User: The target is an SRPBCC family protein from a Chloroflexota bacterium: MVSLSAAAQITIEREPADVWAYVSDVTNQDHWVDGMSNSEIVGREPIGRGTQIRGVYTYGGNDGPVEMTVIEFRDGRELAIEASEGPFPFTGRLTLERSGPSTIVTNSMTAGSDHVVTSIMFAVLRPLMRMMMSRQMRKELGQLKAILEARE

The starting design is a 68-residue minibinder: DTPAEVYAAADKFPGQLEEARRKVNAIVDRLEASGAPADLAEAEEVKRVFKMFATFVTDPVGKMLDDQ

Backbone model:
């Protein structure tokens, strides 16, 4: 098994409760995560661990279905989502930490597979792929910051 | 990441992708030389996954360079 992990961090000038209210409605990911659209909660239960989400991911002009599961949901502190359908399996995690009147948001992602092609690509291209992932994650966190800081 | 770090990574990318391609091709060659139906099917899947993965890497590298 070979995996690739990357992380990015940003400070959002809003209270953790405000940040959490937005990100914990996981369908809001369509607004700040590039390529995500049509996110829907499967079922009618309150969002929490085990909640399933369907959506569409667009990359390189191609659309494909994605299926995601909330694997961690700690009120005001942590949201984690695992995707098993899509371009490749991954786990994404947001953690929130208070910094005075602001929130430090850390986004981390782990992608991995037992597939021989994935193992070769990760082994040969790891530094570049980590750089690309971190840059994209910072861009997306910047979009989240802009959305939240524009609200009342 | 600094502009210099971005350019350095992008300069290495074509060689790294070619190295990955050579390793994948070696696996495909062995599977095809076997001739067994399951191995031929796997060879096709390996080629498909490599092309998809290479596309996922190539497009973002171009975008990083455009952003400089």
């Amino acid at each position: 098994m070979v995996s690739l992990s990357a992380a990015a961090q940003i400070t959002i000038e809003r209270e953790p409760a405000d940040v959490w209210a937005y990100v914990s409605d996981v369908t809001n990911q369509d607004h700040w995560v590039d390529g995500m659209s049509n996110s829907e909660i499967v079922g009618r239960e309150p969002i929490g661990r085990g909640t399933q989400i369907r959506g569409v991911y667009t990359y390189g002009g191609n659309d494909g279905p994605v299926e995601m599961t909330v694997i961690e949901f700690r009120d005001g502190r942590e949201l984690a989502i695992e995707a098993s359908e899509g371009p490749f399996p991954f786990t994404g995690r947001l953690t929130l930490e208070r910094s005075g009147p602001s929130t430090i948001v850390t986004n981390s992602m782990t992608a991995g597979s037992d597939h021989v092609v994935t193992s070769i690509m990760f082994a040969v291209l790891r530094p570049l792929m980590r750089m690309m992932m971190s840059r994209q994650m910072r861009k997306e966190l910047g979009q989240l910051k802009a959305i939240l800081e524009a609200r009342e | 990441d600094t502009p210099a770090e971005v350019y350095a990574a992008a300069d290495k990318f074509p060689g790294q992708l070619e190295e990955a391609r050579r390793k994948v091709n070696a696996i495909v060659d062995r599977l095809e030389a076997s001739g067994a139906p399951a191995d031929l099917a796997e060879a096709e899947e390996v080629k498909r996954v490599f092309k998809m993965f290479a596309t996922f890497v190539t497009d973002p590298v171009g975008k990083m360079l455009d952003d400089q």

Where does it sit?

Model: Its two helices lie against a largely hydrophobic, helical stretch of the target, from Val116 to Arg135. Binder helix 2 also reaches the target's Tyr59, on a strand, and Pro87, in a loop. All structures and binding outcomes here are predictions, with no experimental measurements behind them.

User: What does E45A do?

Model: Binder Glu45, in helix 2, has no steady contact with the target, yet the variant underperforms the start by a wide margin in silico. It has no reliable pose. Target contacts don't explain this, though the glutamate may support the binder's own fold.

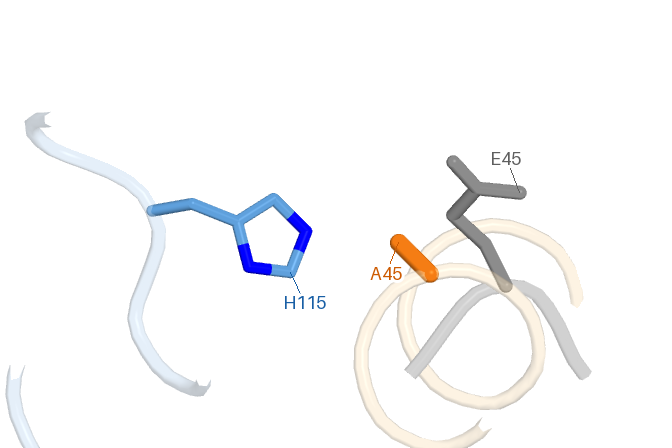
E45A is laid onto the earlier pose near target His115, with the old side chain gray, the new one orange and target residues blue. In every panel, a dashed line is a polar contact in that particular model; some don't hold up in repeat predictions, and the text doesn't count them.

User: And V49I?

Model: Binder Val49, in helix 2, rests against target His115 and Val117. The change is predicted to destabilize the complex, and the binder's placement becomes uncertain. A larger side chain that still branches next to the backbone may fit awkwardly here.

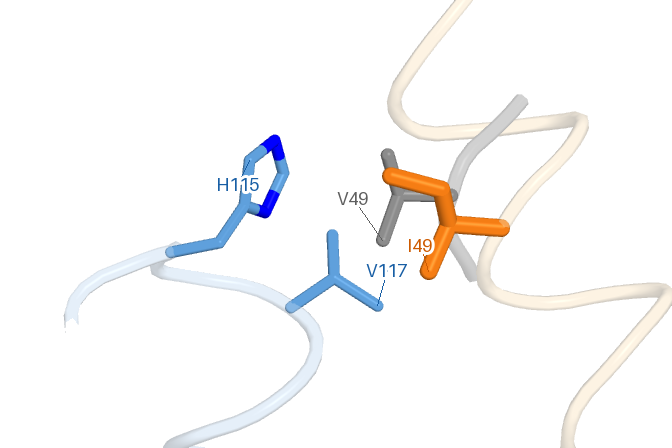
V49I is shown with target His115 and Val117.

User: How about V6I/E19Y?

Model: In binder helix 1, Val6 grazes target Met131 and Arg135, while Glu19 lies against target Val124. The pair underperforms in silico and yields no dependable pose. Added bulk or lost charge could be responsible, but neither change is tested alone.

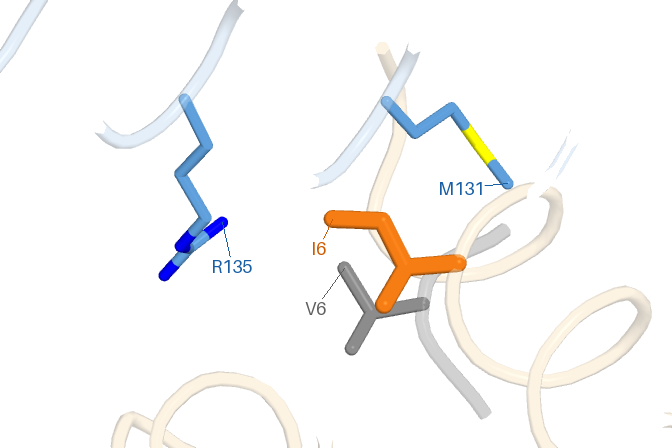
V6I is shown with target Met131 and Arg135.

User: What happens with V49Q/T55F?

Model: Binder Val49 touches target His115 and Val117, whereas Thr55, further along helix 2, has no lasting partner. Predicted stability is about unchanged, so the start remains the current lead. Gln49 keeps both neighbors and hydrogen-bonds to His115, and Phe55 meets target Gly60. However, binder Phe56 loses its backbone hydrogen bond to target Tyr59, so gains and losses may cancel.

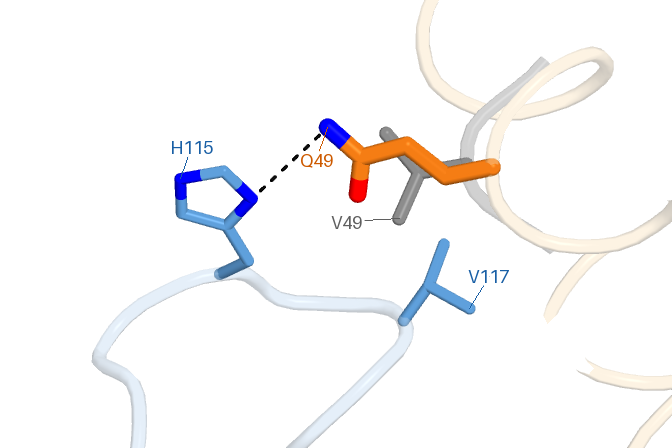
V49Q is shown beside target His115 and Val117.

User: And M52L/F53L?

Model: In binder helix 2, Met52 only brushes target Pro87, while Phe53 nestles among target Thr118, Met121, Phe122 and Met129. Together the leucines are predicted to destabilize the complex, with no clear pose emerging. Leucine may fill the ring's space less well while offering nothing in return, although the two changes can't be separated.

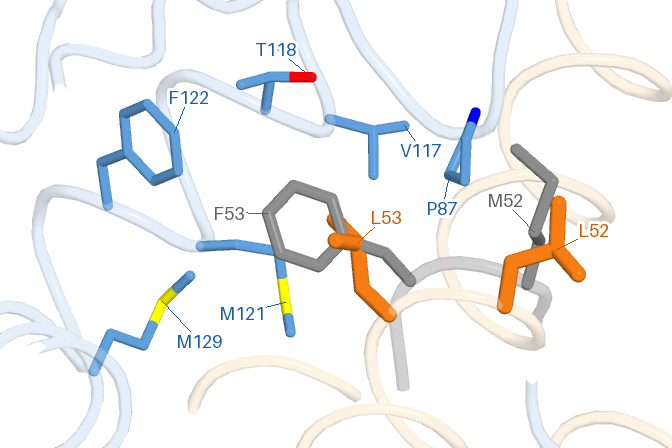
M52L/F53L is laid onto the earlier pose, with target Pro87, Thr118, Met121, Phe122 and Met129.

User: What about E5W?

Model: Binder Glu5, early in helix 1, makes only glancing contact with target Met131. Tryptophan underperforms in silico, and its contacts can't be assigned with confidence. A large ring might seem a good match for methionine, but the glutamate's charge may matter more.

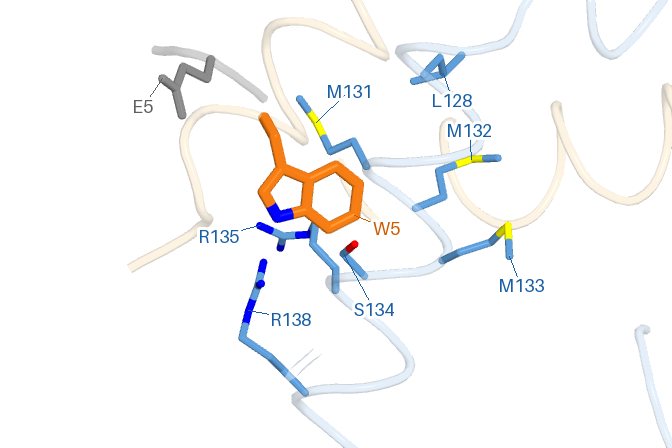
E5W is laid onto the earlier pose near target Leu128, Met131, Arg135 and Arg138.

User: And E5Q, at the same position?

Model: This keeps the shape of the glutamate that grazes target Met131 but removes its charge. It is predicted to destabilize the complex severely, and no trustworthy pose results. Both replacements are neutral, which suggests a role for the negative charge, perhaps in steadying the helix's N-terminal end or complementing nearby target arginines. The contacts don't explain why glutamine fares worse than tryptophan.

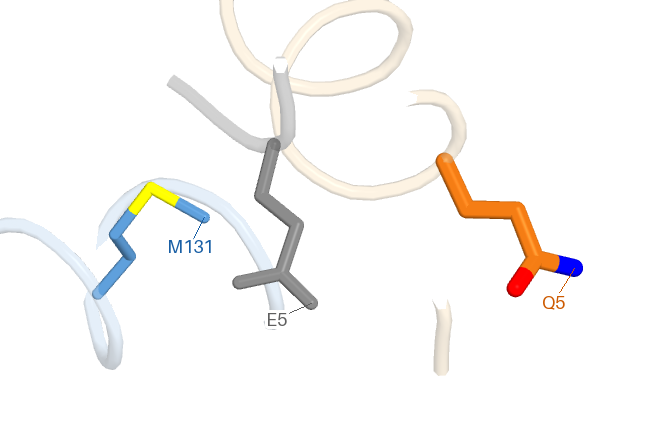
E5Q is laid onto the earlier pose beside target Met131.

User: What does F13M do?

Model: Binder Phe13, in helix 1, leans on target Leu125 and Leu128. The variant comes out level with the start in silico and is not kept. Methionine retains only Leu128, and the salt bridge from binder Asp1 to target Arg138 disappears. A flexible hydrophobic side chain seems sufficient here.

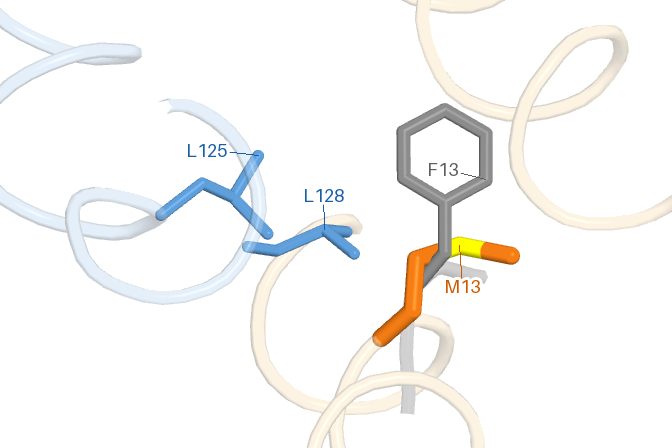
F13M is shown with target Leu125 and Leu128.

User: How does F53Q fare?

Model: It removes the binder's aromatic ring from among target Thr118, Met121, Phe122 and Met129. The variant far outperforms the start in silico and becomes the current lead. Gln53 hydrogen-bonds to target Thr118 and the backbone of Pro87, while lying against Phe88 and Met121. Binder Met52 now settles onto target Tyr59, Gly86 and Pro87, although binder Phe56 loses its backbone hydrogen bond to Tyr59.

The likely lesson is that this greasy-looking pocket contains polar groups, which an amide can satisfy and a phenyl ring cannot. Glutamine also has the reach to link the target's loop and helix.

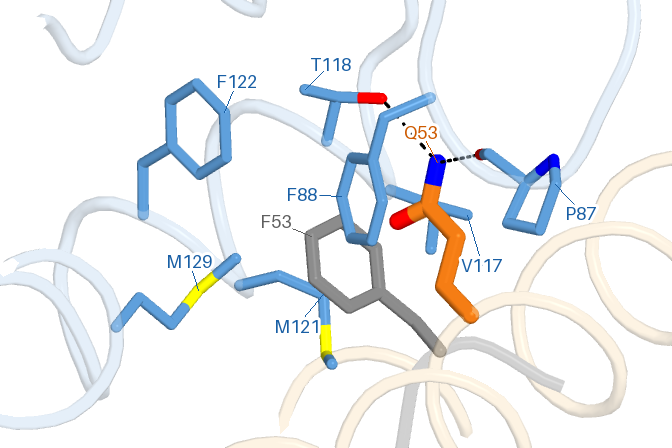
F53Q is shown among target Pro87, Phe88, Thr118, Met121, Phe122 and Met129.

User: What about Q53A from there?

Model: Binder Gln53 bridges target Pro87 and Thr118 through hydrogen bonds. Trimming it to alanine is predicted to destabilize the complex greatly, so glutamine stays. The variant has no convincing pose. Simply removing the ring evidently isn't enough, which supports a role for the amide and its reach.

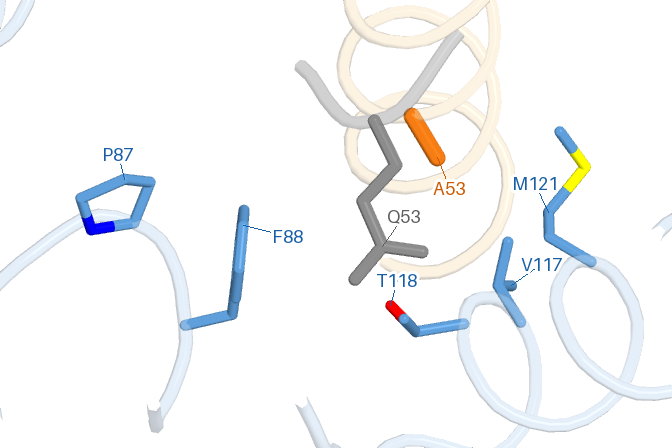
Q53A is shown with target Pro87, Phe88, Thr118 and Met121.

User: And D1S/Q68L, at the binder's ends?

Model: Asp1 touches target Met131 and forms a salt bridge with Arg138, while Gln68 just skims target Arg135. This variant outperforms the current lead in silico, and both changes carry forward alongside F53Q. Ser1 keeps Met131 and trades the salt bridge for a hydrogen bond to Arg135. Leu68 has no persistent contact, and binder Gln16 gains a hydrogen bond to the backbone of target Val124. The new polar contacts may help, but neither change can be credited alone.

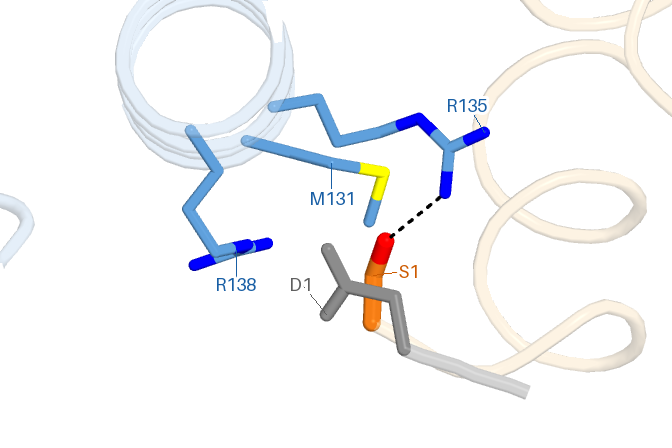
D1S is shown with target Met131, Arg135 and Arg138.

User: What happens with P60M?

Model: Binder Pro60 sits within helix 2, against target Met132. Methionine is predicted to stabilize the complex, making this the current lead. Met60 keeps that contact and extends to target Gln136. Binder Asp59 now touches target Tyr59 and hydrogen-bonds to the backbone of target Gly60, and binder Asp67 reaches target Lys139. Proline lacks the backbone NH that helices use for hydrogen bonding, so replacing it may let this stretch settle better, besides adding reach.

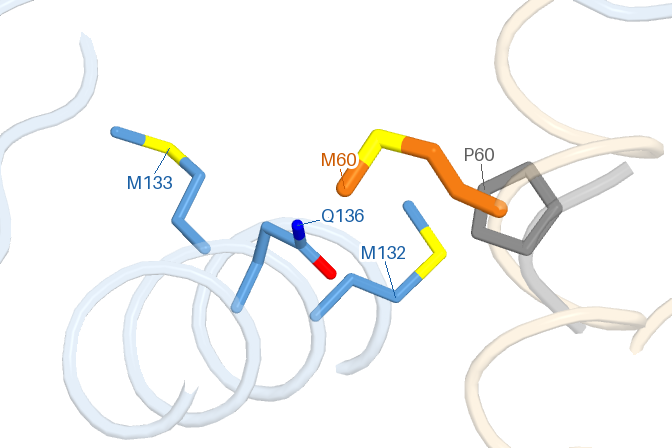
P60M is shown with target Met132, Met133 and Gln136.

User: How about K23M?

Model: Binder Lys23, in helix 1, lies across target Ile120 and Val124. The change makes little difference in silico, and lysine stays. Methionine touches only Ile120. The position probably contributes through its nonpolar chain, with little need for the charge.

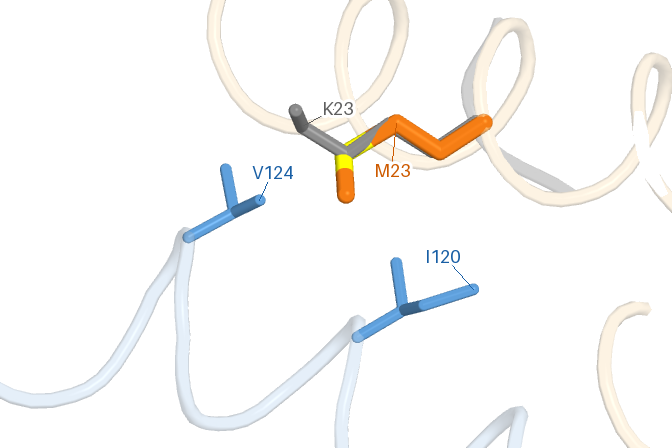
K23M is shown with target Ile120 and Val124.

User: What does V49Q do by itself on the current lead?

Model: Binder Val49 still rests on target His115 and Val117. Predicted stability holds about steady, so valine is retained. Glutamine keeps both contacts, this time without the hydrogen bond, and binder Gln53 gains packing against target Pro87. Flexibility may explain why glutamine is tolerated where isoleucine is not.

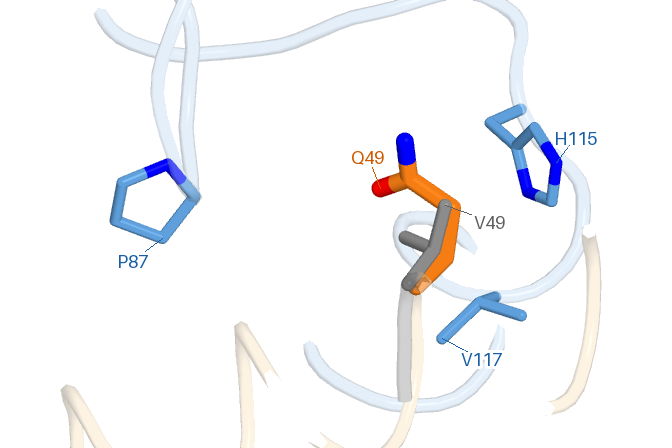
V49Q is shown with target Pro87, His115 and Val117.

User: And A9Q/V61L?

Model: Binder Ala9, in helix 1, contacts target Met131, and Val61, in helix 2, contacts target Leu128. In silico the pair roughly matches the current lead and is not adopted. Gln9 spreads over target Pro127, Leu128 and Met131, but Leu61 only brushes Leu128 and Met132. Binder Val57 and Asp59 also lose their packing against target Met121 and Tyr59, respectively. Gains on one helix may offset losses on the other.

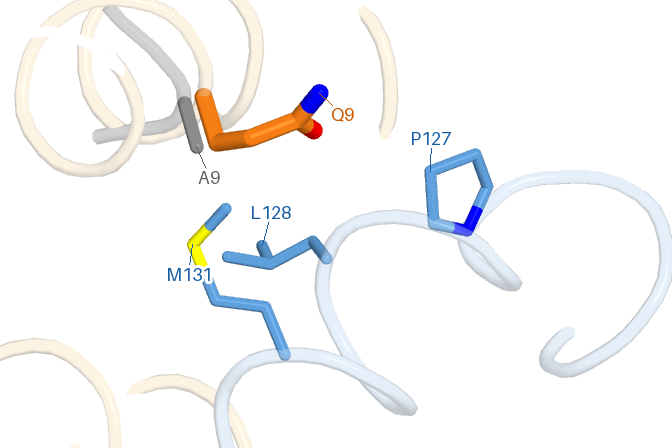
A9Q is shown with target Pro127, Leu128 and Met131.

User: What about A20T/F56I?

Model: Binder Ala20, in helix 1, touches target Val124, while Phe56, in helix 2, sits among target Tyr57, Tyr59, Pro87 and Phe88. The variant underperforms in silico, so the current lead stands. Thr20 contacts target Ile120 and Met121 instead, and Ile56 loses Tyr57. Packing shifts elsewhere too: binder Gln53 and Val61 gain contacts, while Lys23, Val24 and Met52 lose some. Isoleucine may suit the aromatic cluster poorly, or threonine may nudge helix 1 aside; the pair can't tell these apart.

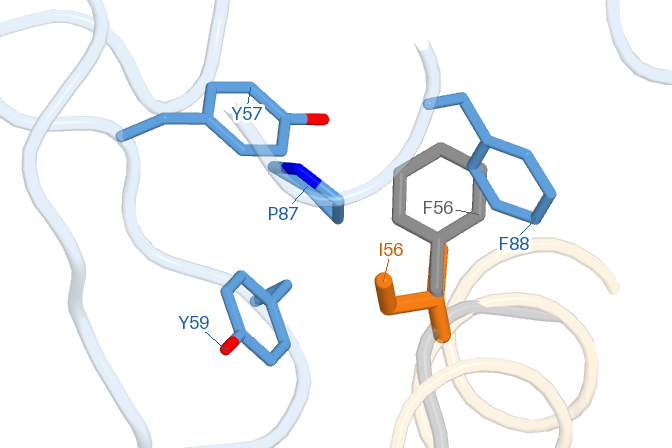
F56I is shown with target Tyr57, Tyr59, Pro87 and Phe88.

User: Which design ranks best overall?

Model: The D1S/F53Q/P60M/Q68L variant, which far outperforms the start in silico and has a confidently predicted interface: STPAEVYAAADKFPGQLEEARRKVNAIVDRLEASGAPADLAEAEEVKRVFKMQATFVTDMVGKMLDDL

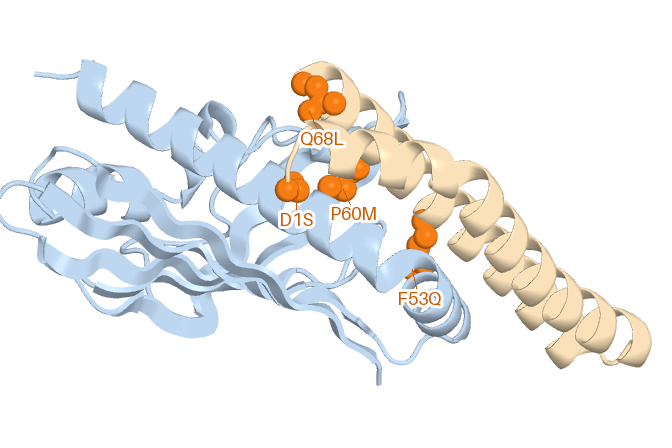
The whole final complex is shown with the target pale blue, the binder pale orange and side chains that differ from the start as orange spheres.

User: So what does this target want from a binder?

Model: The predictions favor a hydrophobic face with a well-placed polar anchor. At binder position 53 that means glutamine, hydrogen-bonding to target Thr118 and the Pro87 backbone. At position 60 they prefer methionine to proline, against target Met132 and Gln136.

Around these, binder Met52 and Phe56 cover the target's Tyr59 and Pro87. Binder Phe13, Ala20, Val24, Phe50, Val57, Val61 and Met64 line the target's nonpolar helical surface, though most are not tested individually. At the edges, binder Ser1, Asp59 and Asp67 make polar contacts with target Arg135, Gly60 and Lys139, respectively. Methionine is tolerated at binder positions 13 and 23, as is glutamine at 49.

The predictions argue against alanine at 53, isoleucine at 49, and the pairs V6I/E19Y, M52L/F53L and A20T/F56I. They also favor keeping binder Glu5 and Glu45, even though these have little or no contact with the target.